# Designing a nanobody against a Bacillota DNA ligase

The target is a DNA ligase from Bacillota, possibly a single domain of this enzyme, which seals breaks in DNA.

Target sequence: MFRGEKIVFTGKLDTLSRKQAQDLVSALGGKPQAAVTKDTTILVIGKATISLFQEDSRSLKMQKVEALQEEGQAISVLSEKAFLEQVSAHLNQVVGMMKVNGK

Starting nanobody: QVQLQESGGGLVQAGGSLRLSCAASGSIFGIILMGWYRQAPGKEREFVAGINDDGRTIYADSVKGRFTISRDNDTVYLQMNSLKPEDTAVYYCAAYVLERGRPTRLLKYWGQGTQVTVSS

The target's site includes helical residues such as L52, F53 and A82, a strand from S76 to S79, and loop residues such as D14 and A48. Numbering is sequential along each chain, not by an antibody scheme.

All structures and shifts in binding are computed, and none has been checked by experiment. Each step makes two replacements in the template, the best nanobody so far. The starting template has no reliable pose on the target.

## Step 1

Problem: What follows from I to L at position 32, in CDR1, and L to V at position 98, in CDR3?

Solution: The variant ranks lower. Both replacements keep hydrophobic side chains but move their branch points. With no dependable pose before or after, contacts cannot explain the drop.

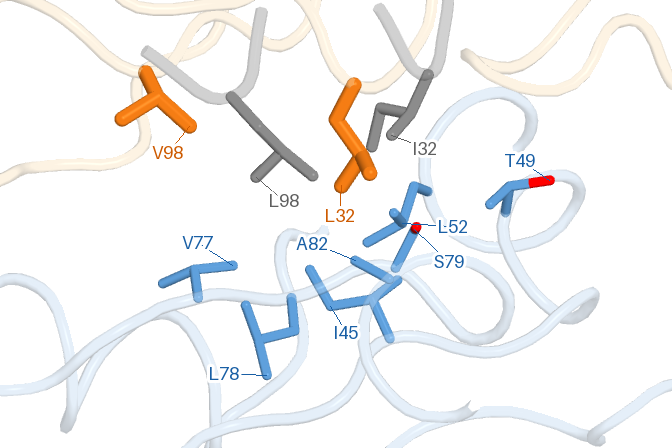
Replacements at 32 and 98 near target L52 and L78, with old side chains gray, new ones orange and target residues blue. Throughout, dashed lines are the polar contacts of just the one model drawn; the text counts only contacts that most of the models share.

## Step 2

Problem: How does the nanobody fare with G to Y at position 35, in CDR1, and P to V at position 103, in CDR3?

Solution: By the model, it is less likely to bind. Tyrosine adds bulk and valine frees the backbone from proline's ring, but the pose remains too uncertain to blame either.

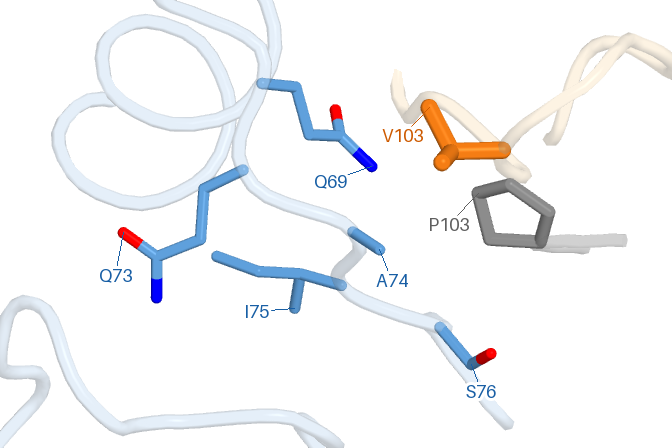
P to V at position 103, near target A74, I75 and S76.

## Step 3

Problem: What about M to F at position 34, in CDR1, and G to F at position 50, in CDR2?

Solution: This pair ranks lower. Two rigid rings may be hard to accommodate, though there are no trustworthy contacts to confirm it.

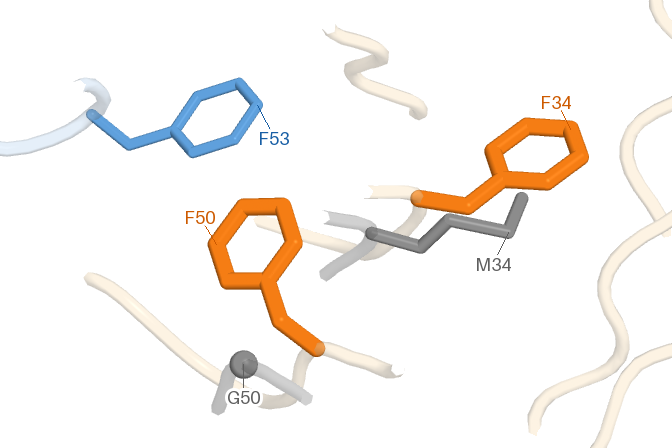
Phenylalanine replacements at 34 and 50, with target F53.

## Step 4

Problem: What comes of D to E at position 54, in CDR2, and L to S at position 98?

Solution: Predicted binding becomes less likely. Position 54 stays acidic and 98 loses its hydrophobic bulk. The pose is still unresolved, so the starting template remains.

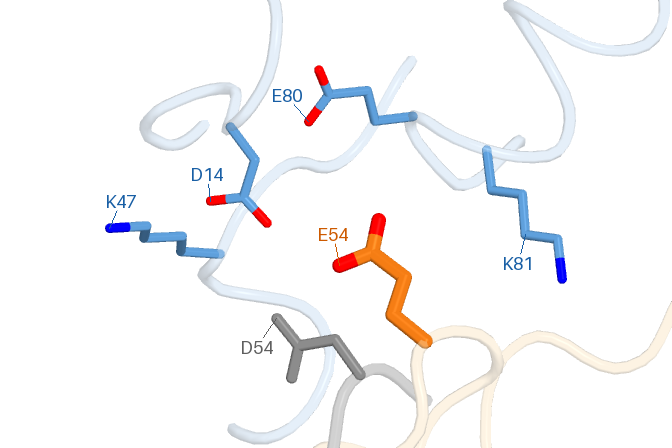
D to E at position 54, near target D14, E80 and K81.

## Step 5

Problem: What happens with I to L at position 32 and L to M at position 98?

Solution: The design ranks far higher and becomes the template. A pose emerges, with binder L32 against target S79 and binder M98 against target L78, S79 and A82. Step 1 differs only in having valine at 98, so methionine matters, probably because its long, flexible chain reaches across this patch. The share owed to L32 is unknown.

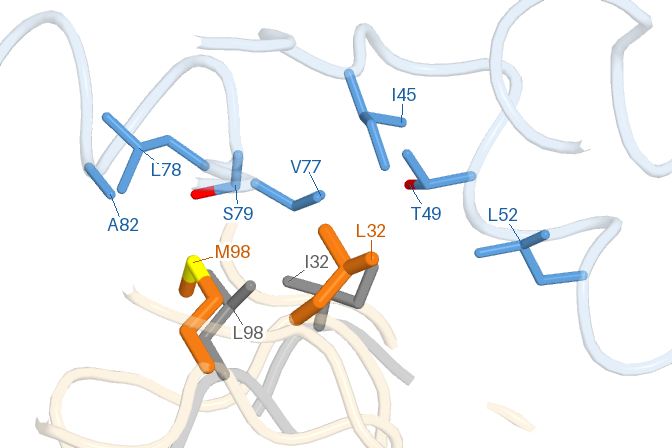
L to M at 98 and I to L at 32, near target L78, S79 and A82.

## Step 6

Problem: What is the effect of L to T at position 32 and R to K at position 105, in CDR3?

Solution: The model finds binding far less likely. Binder L32 lies against target S79 in the template and R105 grazes target Q69, whereas the variant has no reliable pose. Either the more polar threonine or the loss of arginine's broad tip could be responsible.

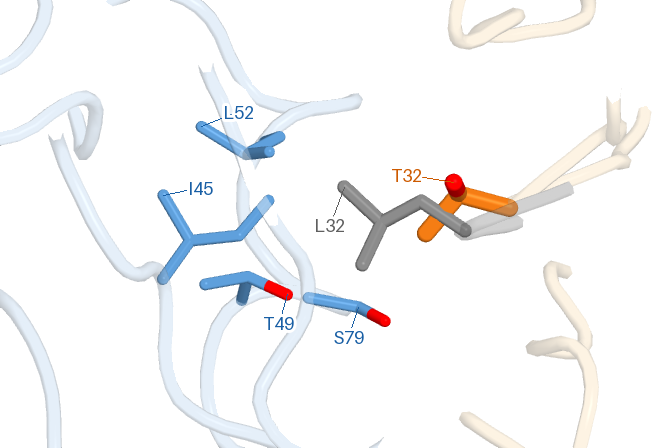
L to T at position 32, near target T49, L52 and S79.

## Step 7

Problem: Where do F to I at position 29, in CDR1, and L to E at position 106, in CDR3, leave the design?

Solution: It ranks far lower, and its pose becomes uncertain. In the template, binder F29 covers target L78 and Q86, and L106 meets target V77. Removing a ring and bringing charge to a hydrophobic contact could each be costly.

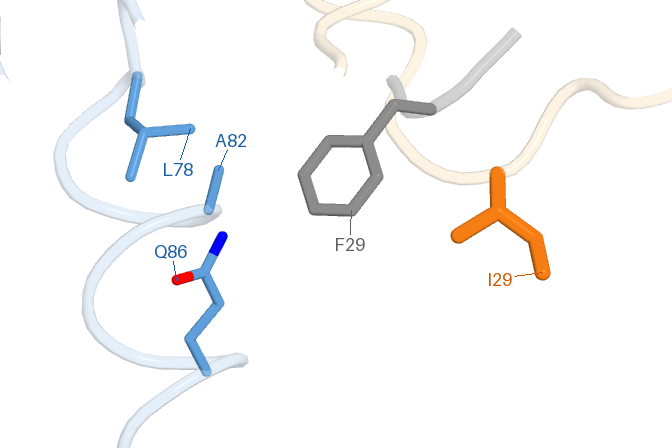
F to I at position 29, near target L78, A82 and Q86.

## Step 8

Problem: What results from D to Q at position 54 and A to I at position 94, in CDR3?

Solution: By the model, the nanobody is more likely to bind, and both replacements carry forward. Binder D54 sits near target D14, a like charge. Neutral glutamine instead rests against D14 and hydrogen-bonds to target E80, presumably easing repulsion. Binder I94 also packs against target F53, which alanine only brushes.

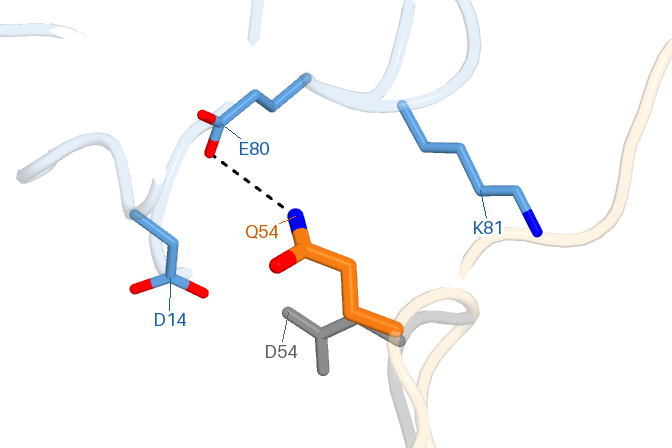
D to Q at position 54, near target D14, E80 and K81.

## Step 9

Problem: How do Y to M at position 96, in CDR3, and P to V at position 103 play out?

Solution: The pair ranks higher and joins the template. Neither position changes partners: 96 meets target L52 and F53, and 103 meets target A74, I75 and S76. Elsewhere, binder L33 gains target A48 and framework F47 gains target I50, while F29 loses target Q86. The interface may settle more comfortably, but neither replacement can take sole credit.

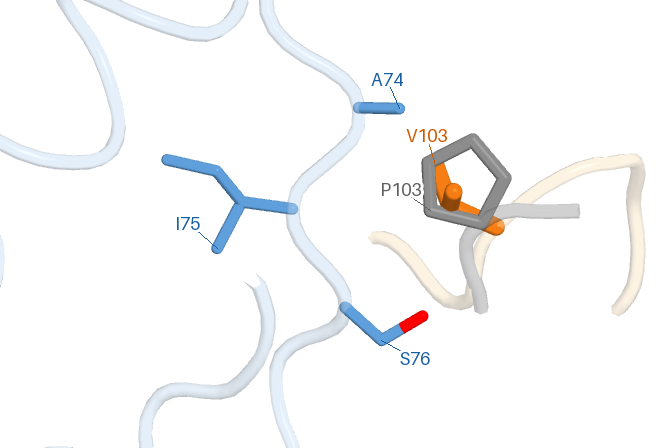
P to V at position 103, beside target A74, I75 and S76.

## Step 10

Problem: What follows from Q to G at position 54 and M to L at position 98?

Solution: The variant ranks far lower. Glycine loses glutamine's now light contact with target D14 and E80. Leucine keeps target L78 and adds V77, but gives up S79 and A82. Binder N52 gains a hydrogen bond to the backbone of target A48, while binder D53 loses its bonds to target S79 and K81. This fits a preference for methionine's reach, although glycine may also unsettle CDR2.

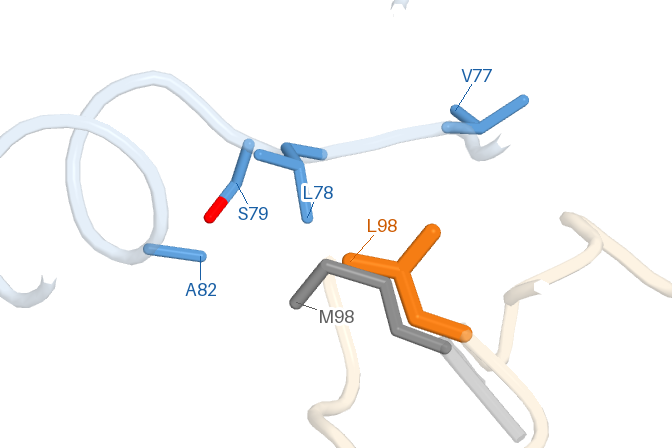
M to L at position 98, near target V77, L78, S79 and A82.

## Step 11

Problem: What happens with A to W at position 95 and T to D at position 104, both in CDR3?

Solution: Binding is far less likely by the model, and no dependable pose remains. In the template, binder T104 makes backbone hydrogen bonds with target S76 and V77 and packs against L78, while A95 skims target F53. Aspartate may suit the hydrophobic L78 poorly, or tryptophan may not fit.

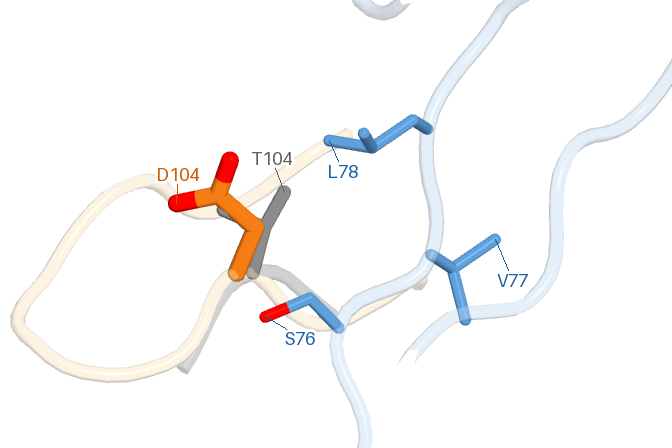
T to D at position 104, beside target S76, V77 and L78.

## Step 12

Problem: What about L to A at position 33, in CDR1, and R to S at position 102, in CDR3?

Solution: The ranking barely moves, and the template stays. Binder L33 touches target A48, T49, L52 and F53, and alanine keeps only F53, so the other contacts appear dispensable. Position 102 has no lasting target contact either way.

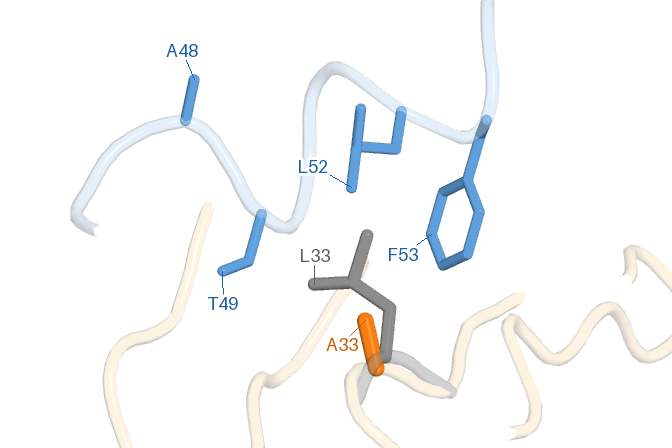
L to A at position 33, near target A48, T49, L52 and F53.

## Step 13

Problem: How does the design respond to R to K at position 105 and K to S at position 108, in CDR3?

Solution: It ranks far lower and loses its reliable pose. In the template, binder R105 rests on target Q69, while K108 lies against target F53 and hydrogen-bonds to its backbone. Serine is probably too short to do both. Lysine at 105 also features in step 6's fall, but is never tested alone.

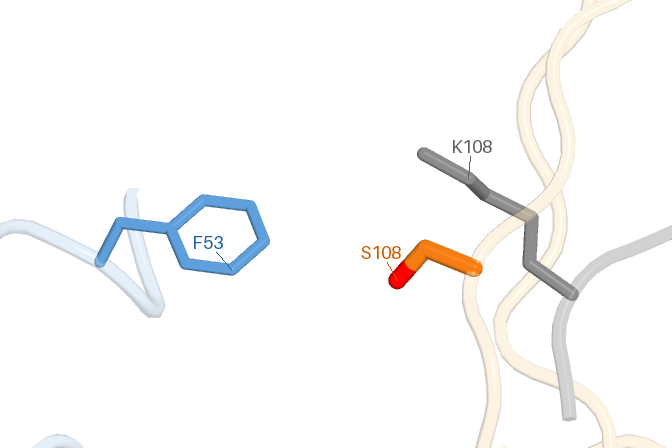
K to S at position 108, beside target F53.

## Step 14

Problem: What comes of N to D at position 52 and I to K at position 58, both in CDR2?

Solution: The model rates binding about equally likely, so neither is kept. Position 52 makes only glancing contact either way. Binder K58 meets target I50 as isoleucine does, perhaps using the hydrocarbon part of its chain.

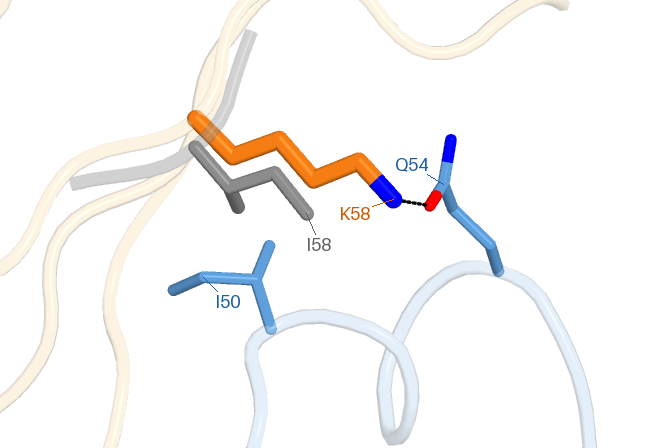
I to K at position 58, near target I50 and Q54.

## Step 15

Problem: What is the effect of L to A at position 32 and V to E at position 103?

Solution: The variant ranks about level, leaving the template unchanged. Alanine loses target L52 and only grazes A48 and S79, while glutamate keeps valine's contacts with target A74, I75 and S76. New hydrogen bonds, from binder Q54 to target E80 and binder R105 to the backbone of target Q69, may compensate. Bulk at 32 seems optional here.

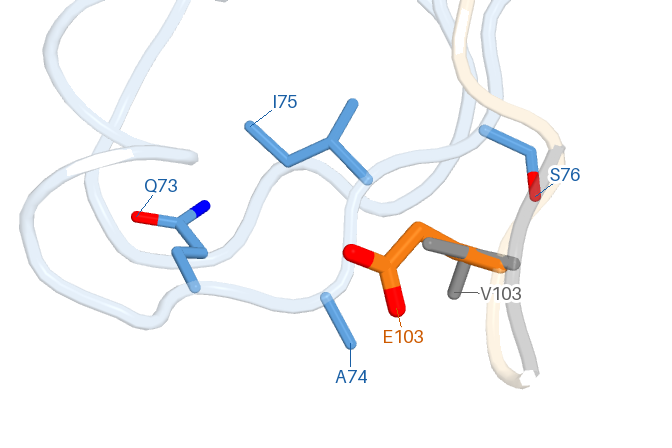
V to E at position 103, beside target A74, I75 and S76.

## Step 16

Problem: What results from L to A at position 33 and I to A at position 94?

Solution: Predicted binding is essentially unchanged, and the template holds. Both alanines still meet target F53, and binder Y37 gains hydrogen bonds to the backbone of target F53 and Q54. This hints that step 8 owes more to its glutamine than to its isoleucine.

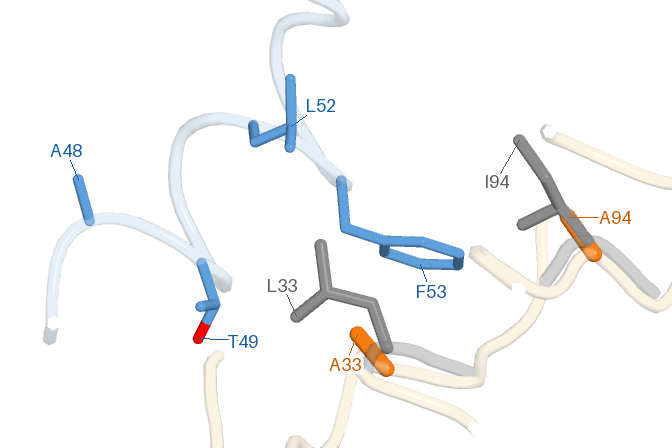
Alanine replacements at 33 and 94, near target A48, T49, L52 and F53.

## What this target wants

The best design is the template from step 9, carrying L32, Q54, I94, M96, M98 and V103. It ranks far higher than the start, and its predicted interface is moderately confident.

Final nanobody: QVQLQESGGGLVQAGGSLRLSCAASGSIFGILLMGWYRQAPGKEREFVAGINDQGRTIYADSVKGRFTISRDNDTVYLQMNSLKPEDTAVYYCIAMVMERGRVTRLLKYWGQGTQVTVSS

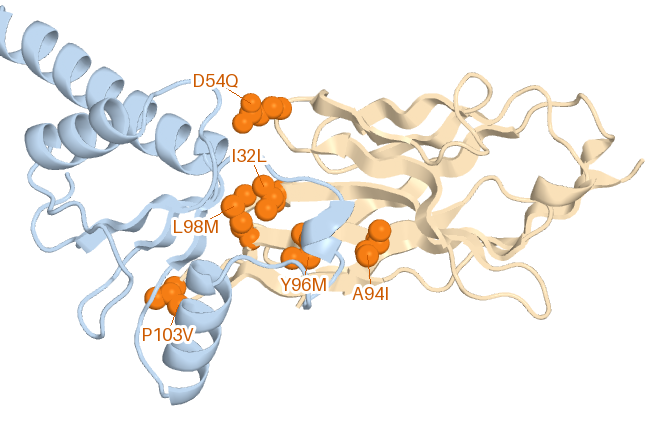
The final complex, with the target pale blue, the binder pale orange and side chains that differ from the start as orange spheres.

The predictions favor hydrophobic cover on two target patches. Along V77 to A82, the clearest preference is flexible methionine at binder position 98, accompanied by F29, L106 and the strand-pairing T104. Around target L52 and F53, they favor binder M96 and the long, hydrogen-bonding K108. Near target D14 and E80, neutral, polar Q54 appears preferable to an acid, while binder D53 bonds to target S79 and K81, and binder R56 forms a salt bridge with D14.

Binder positions 33, 52, 58, 94, 102 and 103 tolerate the late replacements tried, and 32 accepts alanine. The predictions argue against acids at 104 or 106, tryptophan at 95, lysine at 105, threonine at 32, and shorter side chains at 29, 54, 98 or 108, though most of these warnings rest on paired replacements.